Q: The target is Protein pafC from Mycobacteriaceae: MTAVRSAVRNRQALRIEYYSASRDTLSERIVDPIRIAVVGDHSYLEAWCRGSEGVRLFRFDRIEQAEVLDQRAAPPAPAVQTATDTGLFEADPSLPAATVIVGPSASWVFDYFPMRPTGTQHPDGSLEAAMTYASEDWMARLILGFGSAIRVLAPESLARRVRADATAALAAYQAS

The starting minibinder is: SLSRRFPRAERERAYNQARAIADYYAERYGGITEEDVERFARFILELGDLKRALDRFLRILSSR

Backbone model:
Amino acid sequence: MTAVRSAVRNRQALRIEYYSASRDTLSERIVDPIRIAVVGDHSYLEAWCRGSEGVRLFRFDRIEQAEVLDQRAAPPAPAVQTATDTGLFEADPSLPAATVIVGPSASWVFDYFPMRPTGTQHPDGSLEAAMTYASEDWMARLILGFGSAIRVLAPESLARRVRADATAALAAYQAS
Amino acid sequence: SLSRRFPRAERERAYNQARAIADYYAERYGGITEEDVERFARFILELGDLKRALDRFLRILSSR
Repeated sequence: MTAVRSAVRNRQALRIEYYSASRDTLSERIVDPIRIAVVGDHSYLEAWCRGSEGVRLFRFDRIEQAEVLDQRAAPPAPAVQTATDTGLFEADPSLPAATVIVGPSASWVFDYFPMRPTGTQHPDGSLEAAMTYASEDWMARLILGFGSAIRVLAPESLARRVRADATAALAAYQAS
Repeated sequence: SLSRRFPRAERERAYNQARAIADYYAERYGGITEEDVERFARFILELGDLKRALDRFLRILSSR
């Protein structure tokens, strides 16, 4: 993985062979690296994929080969800005962080979202976790989607928003 | 159809859930369309299991 880290550091375009589990094939991609991201316990190359014309996360253990190209990485400025704004995000102390309780039935979220356990475990098997976010509206919508399996402890503004939205959703359900 | 099998409130909840999660992944995959979000919501309803629905959705996104 030295080539991938070098390409990110030096802002060079990269040719990768990437294994797609859903297609059970290797495919060649030319990408413009943006950054290395950690989601759960996996490292990803966040890069503009020229073929797909979009930002993709390429999981490091699925990159079969990587070749640094003698060509500058040129991800479109909106794609770079958008990737920064999505809150990948554990290292930005200026962004708010939610403290949530993740029930045992929802523990799989640690592999899909950048939630970090804080070390507190409750007797029912629930874990406290932290997740930084850039948008309270988005974070509230995400948390609401898990129902009672994820609850907000802090900040209070987010907890109130989620409780209010949950109450409205229940009322709509009962009226239908 | 989904309207026959699921109440409107349940369909709206599934869509909102799909939208929030898709918004998180859209910045990374690019090109997530309204049709993609509706498909993800359908997976949520039909499978009754958010993790399974998300796995299927991410497989589709990864393959294009």

A: Every structure and outcome here is computed, and none is measured.

Q: If the binder carries E27Y, does binding get stronger?

A: No, predicted binding stays about the same. In the binder's first helix, glutamate touches target T82, while tyrosine meets target D85 in a shifted pose, apparently an even trade. The starting design remains the reference.

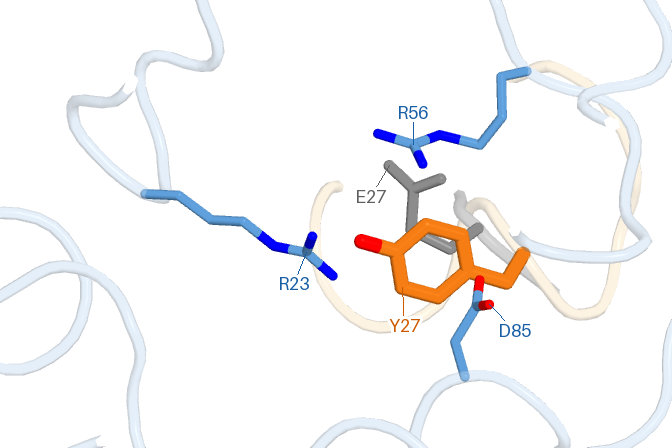
E27Y is shown with the old side chain gray, the new one orange, and target R23, R56 and D85 blue. In every panel, a dashed line is a polar contact in that particular model; the text counts only contacts that most of the models share.

Q: How does A20V affect the thermodynamic favourability of binding?

A: It is predicted to go up, and this variant becomes the reference. Valine keeps this first-helix position's backbone hydrogen bond to target W138 and its packing against target R141 and L142. As the pose adjusts, it also nestles against W138, so the larger hydrophobic side chain probably fills spare room.

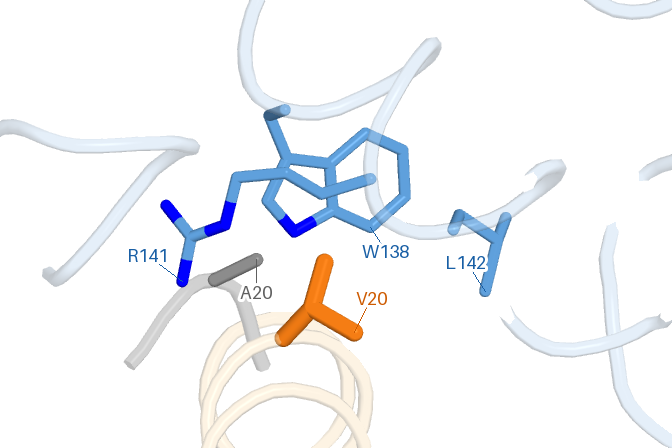
A20V is shown with target W138, R141 and L142.

Q: With V20 in place, would E27Y bind better or worse than the reference?

A: Neither; the prediction is about the same. Glutamate now has no stable partner, and tyrosine reaches target T82 and A83 in a shifted pose without evident benefit. It is not kept.

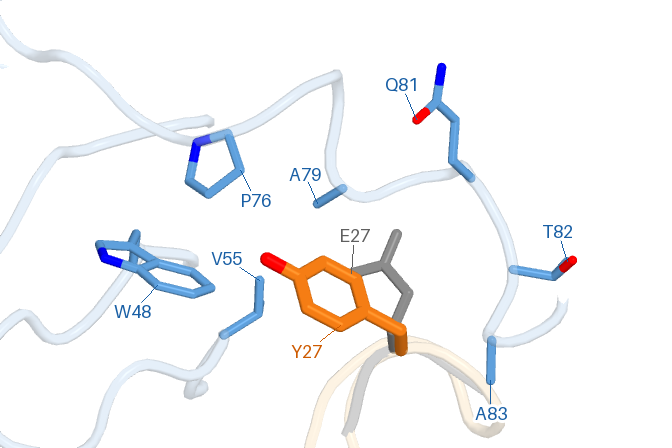
E27Y appears with target residues including Q81, T82 and A83.

Q: Is D23Y+Y24K+Y25W+L50I a tighter or a looser binder?

A: Much looser, by prediction, and no reliable pose emerges. In the reference, binder D23 grazes target W138, binder Y24 lies against target F113, P114 and W138, binder Y25 hydrogen-bonds to the target's Y112 backbone, and binder L50 meets target W108 and F146. Lysine may suit the nonpolar patch around position 24 poorly, but this step isolates no cause.

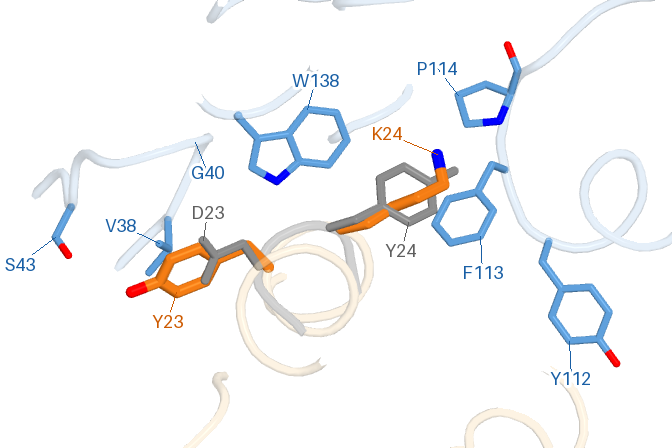
Y24K and D23Y are laid onto the earlier pose, with target residues including F113, P114 and W138.

Q: Would Q17N+V20M+Y25W+D55M strengthen binding?

A: No, it is expected to weaken greatly, and the binder cannot be placed with confidence. Binder Q17, Y25 and D55 supply hydrogen bonds to the target's G145 backbone, Y112 backbone and Y112 side chain, respectively. The substitutions may disrupt these, and methionine may crowd valine's niche.

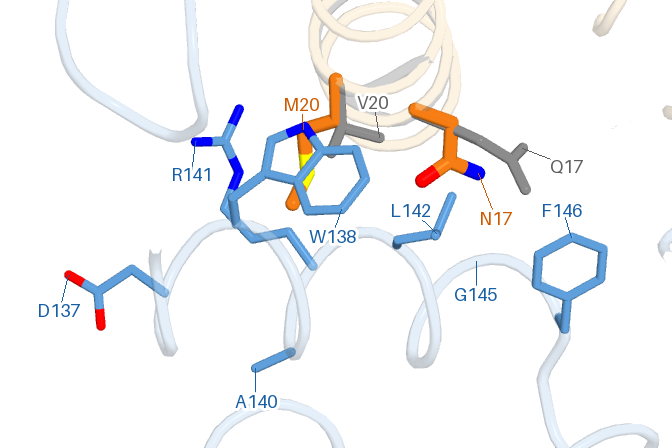
V20M and Q17N are laid onto the earlier pose, with target residues including W138, L142 and G145.

Q: What does F6Y+A9V+N16E+E27Y do to the favourability of binding?

A: It goes up in the prediction, making this the new reference. Binder position 16, previously unpartnered, forms a salt bridge with target R141, and binder Y27 meets target Q81 and T84 in a shifted pose. Binder position 9 still touches target Y173, while loop position 6 stays unengaged. The charge pairing is a plausible contributor, though it is not isolated.

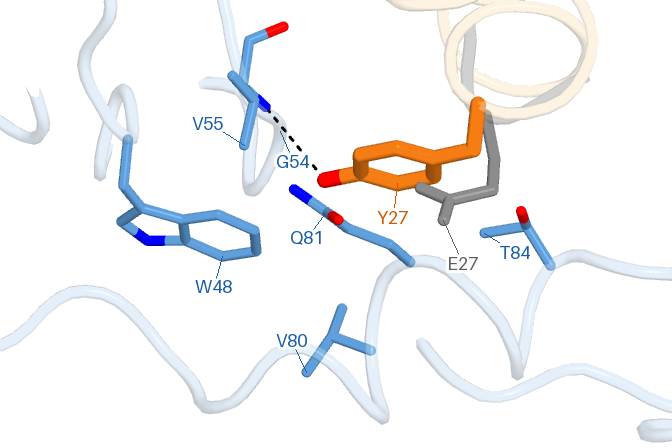
E27Y appears with target residues including V80, Q81 and T84.

Q: Would K51D bind better or worse than this reference?

A: Far worse, as modelled, with no dependable pose. In the binder's third helix, lysine lies against target W108 and Y112. Its long, positively charged side chain suits aromatic faces, which short, negative aspartate probably cannot cover.

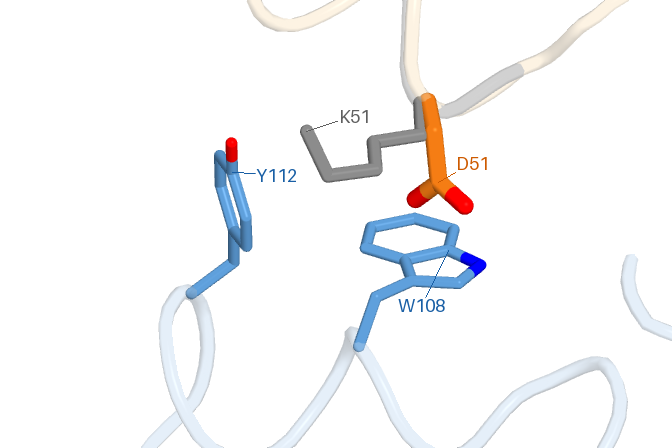
K51D is laid onto the earlier pose beside target W108 and Y112.

Q: Is I32G+E34Q+E35R+E38D tighter or looser?

A: Much looser, by prediction. These loop and second-helix positions have no lasting target contact before or after, yet the pose moves and binder L54 leaves target W108. Binder R28 gains a salt bridge with target E46 but nears the like charge of target R35, and binder Y29 meets target L57. The harm seems indirect, perhaps through a more flexible loop or altered charge.

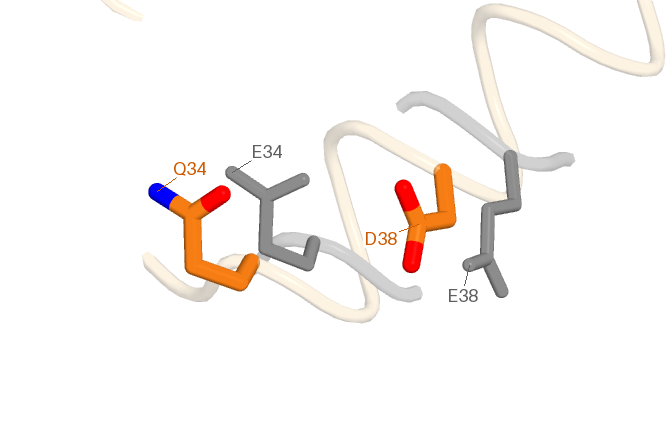
E34Q and E38D are shown with no target residue close enough to draw.

Q: If the binder carries E16Q+Q17R+I21Y+E34Q, does binding get stronger?

A: No, predicted binding weakens sharply. The salt bridge to target R141 disappears, although binder R17 retains the hydrogen bond to the target's G145 backbone. Binder Y21 keeps isoleucine's contact with target F113 and adds target L142 and F146, while position 34 stays unengaged. The lost charge pairing or the added bulk may outweigh those gains.

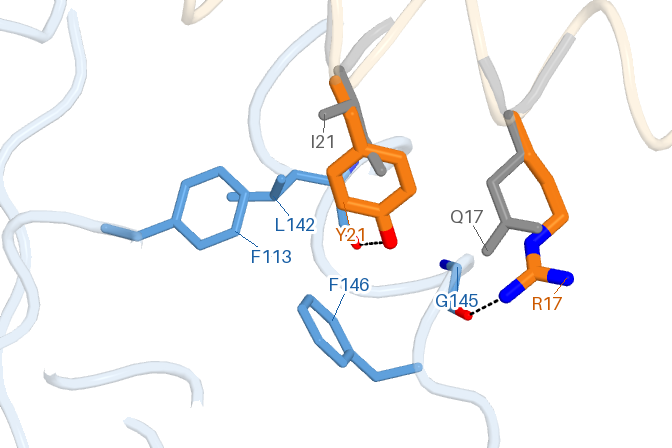
I21Y and Q17R appear with target F113, L142, G145 and F146.

Q: How is favourability affected by V9Q+I32D+T33I+E34A?

A: It is computed to go down. Glutamine touches target Y173 as valine does, and the other positions have no steady partner either way. The pose shifts, but the contacts do not explain the decline.

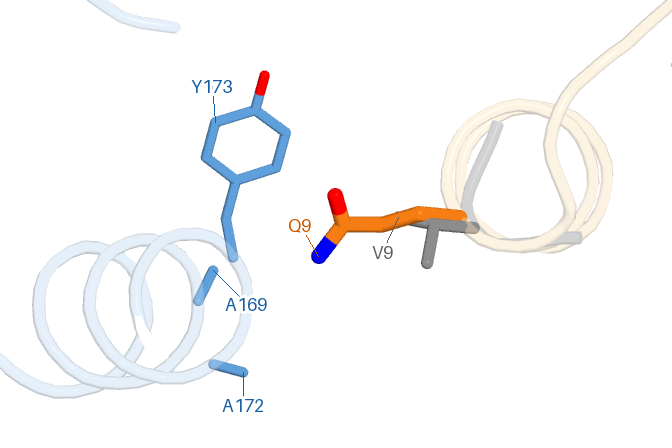
V9Q is shown with target A169, A172 and Y173.

Q: Would I21Y+Y27I+L50N+L54F bind better or worse?

A: Far worse, in the prediction. Binder N50 trades leucine's packing against target W108 and F146 for a hydrogen bond to the target's G145 backbone. Binder F54 keeps target Y112 but swaps W108 for F113. Binder Y21 adds target L142, while I27 loses target Q81 and T84, and binder Q17 stops packing against G145. Thinner hydrophobic cover over W108 is one possible cause.

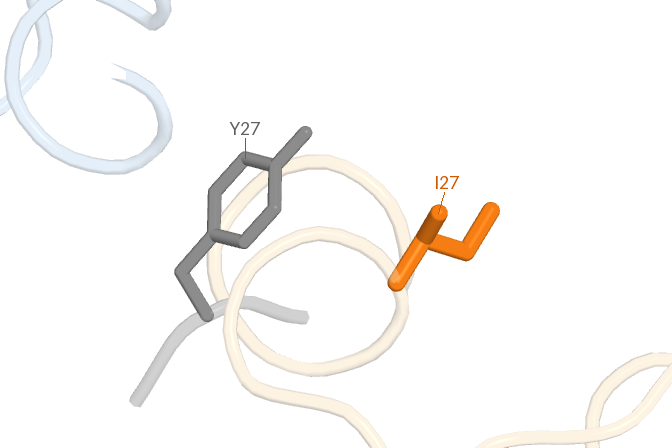
Y27I is shown with no target residue near enough to draw.

Q: Is Y27M tighter or looser?

A: Neither; predicted affinity roughly matches the reference, which stays. Methionine gives up tyrosine's contacts with target Q81 and T84, suggesting that they contribute little.

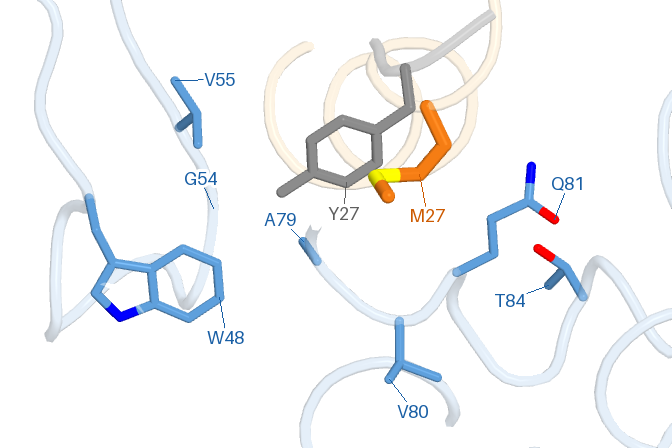
Y27M appears with target residues including V80, Q81 and T84.

Q: Would R11E+Y27F+T33Y+E35W make binding stronger?

A: No, modelled binding stays about the same, and the reference holds. Binder position 27 loses its contacts, Y33 gains target S52, and positions 11 and 35 remain free. In the shifted pose, binder Y6 and E10 engage target Y173 and binder V9 touches target A172, with no clear net gain.

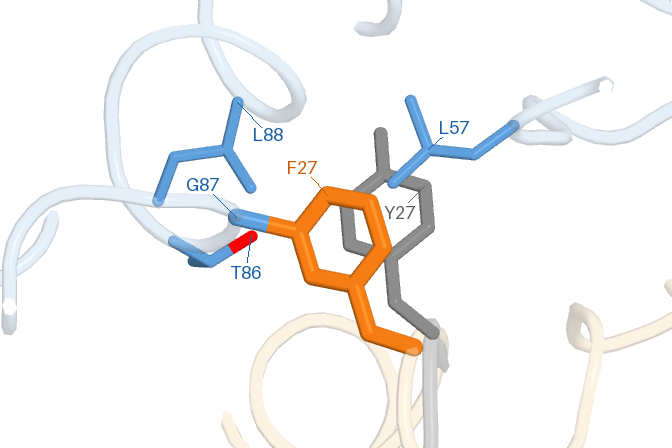
Y27F is shown with target L57, T86, G87 and L88.

Q: What happens to favourability with V9I+E16H+D23P+E35Q?

A: It drops steeply in the prediction. Binder H16 replaces the salt bridge to target R141 with packing and a hydrogen bond to its backbone. Binder position 23 brushes target T86 instead of W138, and proline there may distort the first helix. Binder I9 keeps target Y173, and Q35 stays free. As the pose moves, binder Y24 gains target L88, but binder L54 loses target W108.

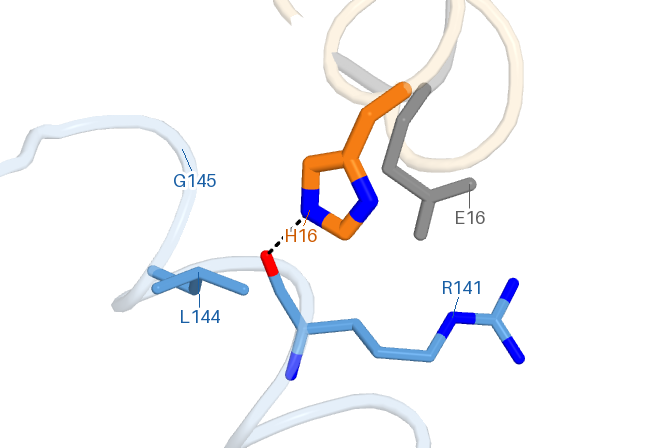
E16H appears with target R141, L144 and G145.

Q: Would E38N bind better or worse?

A: Neither; it is predicted to be about the same and is not kept. The pose shifts, but neither side chain at this second-helix position holds a target contact.

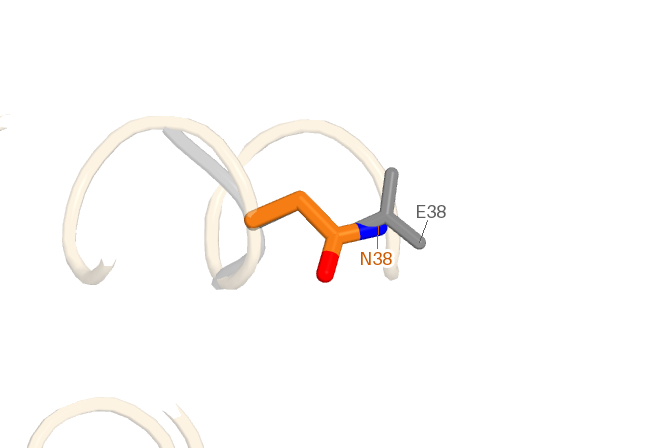
E38N is shown with no target residue within drawing range.

Q: Is E16Q+R19H+Y24L+L58I tighter or looser?

A: Looser, as computed. Binder Q16 only grazes target R141, losing the salt bridge. Binder position 19 leaves the edge of R141 for target S52 and R56, hydrogen-bonding to the latter. Binder L24 and I58 keep their predecessors' partners, so the missing charge is a reasonable suspect, though poorer packing could contribute.

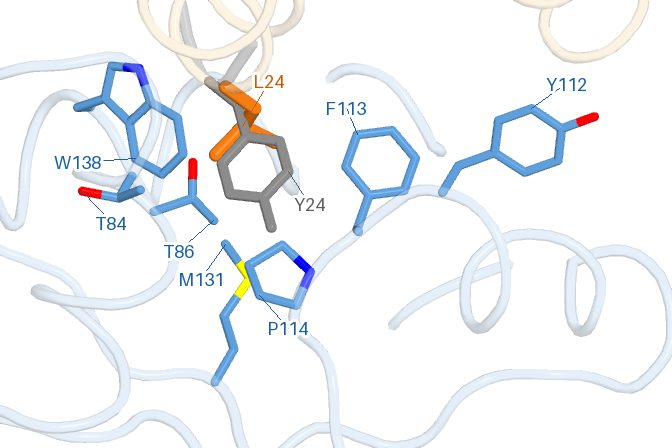
Y24L appears with target residues including F113, P114 and W138.

Q: Which design comes out best overall?

A: The one carrying F6Y+A9V+N16E+A20V+E27Y, with a confidently modelled interface and far better predicted binding than the start: SLSRRYPRVERERAYEQARVIADYYAYRYGGITEEDVERFARFILELGDLKRALDRFLRILSSR

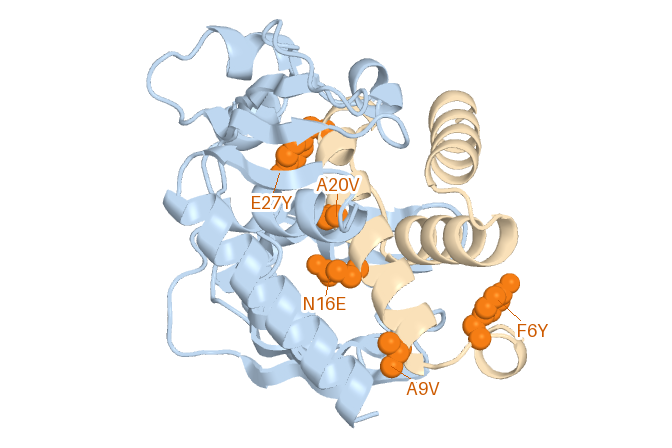
The final complex shows the target pale blue, the binder pale orange, and the substituted side chains as orange spheres.

Q: What does this target want from a binder?

A: The predictions favour covering its aromatic surface with the binder's first and third helices. The clearest evidence supports compact, hydrophobic valine at binder position 20 against target W138, and lysine over aspartate at 51 against target W108 and Y112.

They also favour an acid at binder position 16 facing target R141, though that evidence comes only from combined substitutions. The best design keeps hydrophobic packing from binder V9, I21, Y24, L50, L54 and L58, and hydrogen bonds from Q17, Y25 and D55. Positions 27 and 38 tolerate some change.

The predictions argue against uncovering target W108 and, more tentatively, against tyrosine at binder position 21, proline within the first helix, or replacing loop residue I32. Extra contacts alone do not ensure better predicted binding.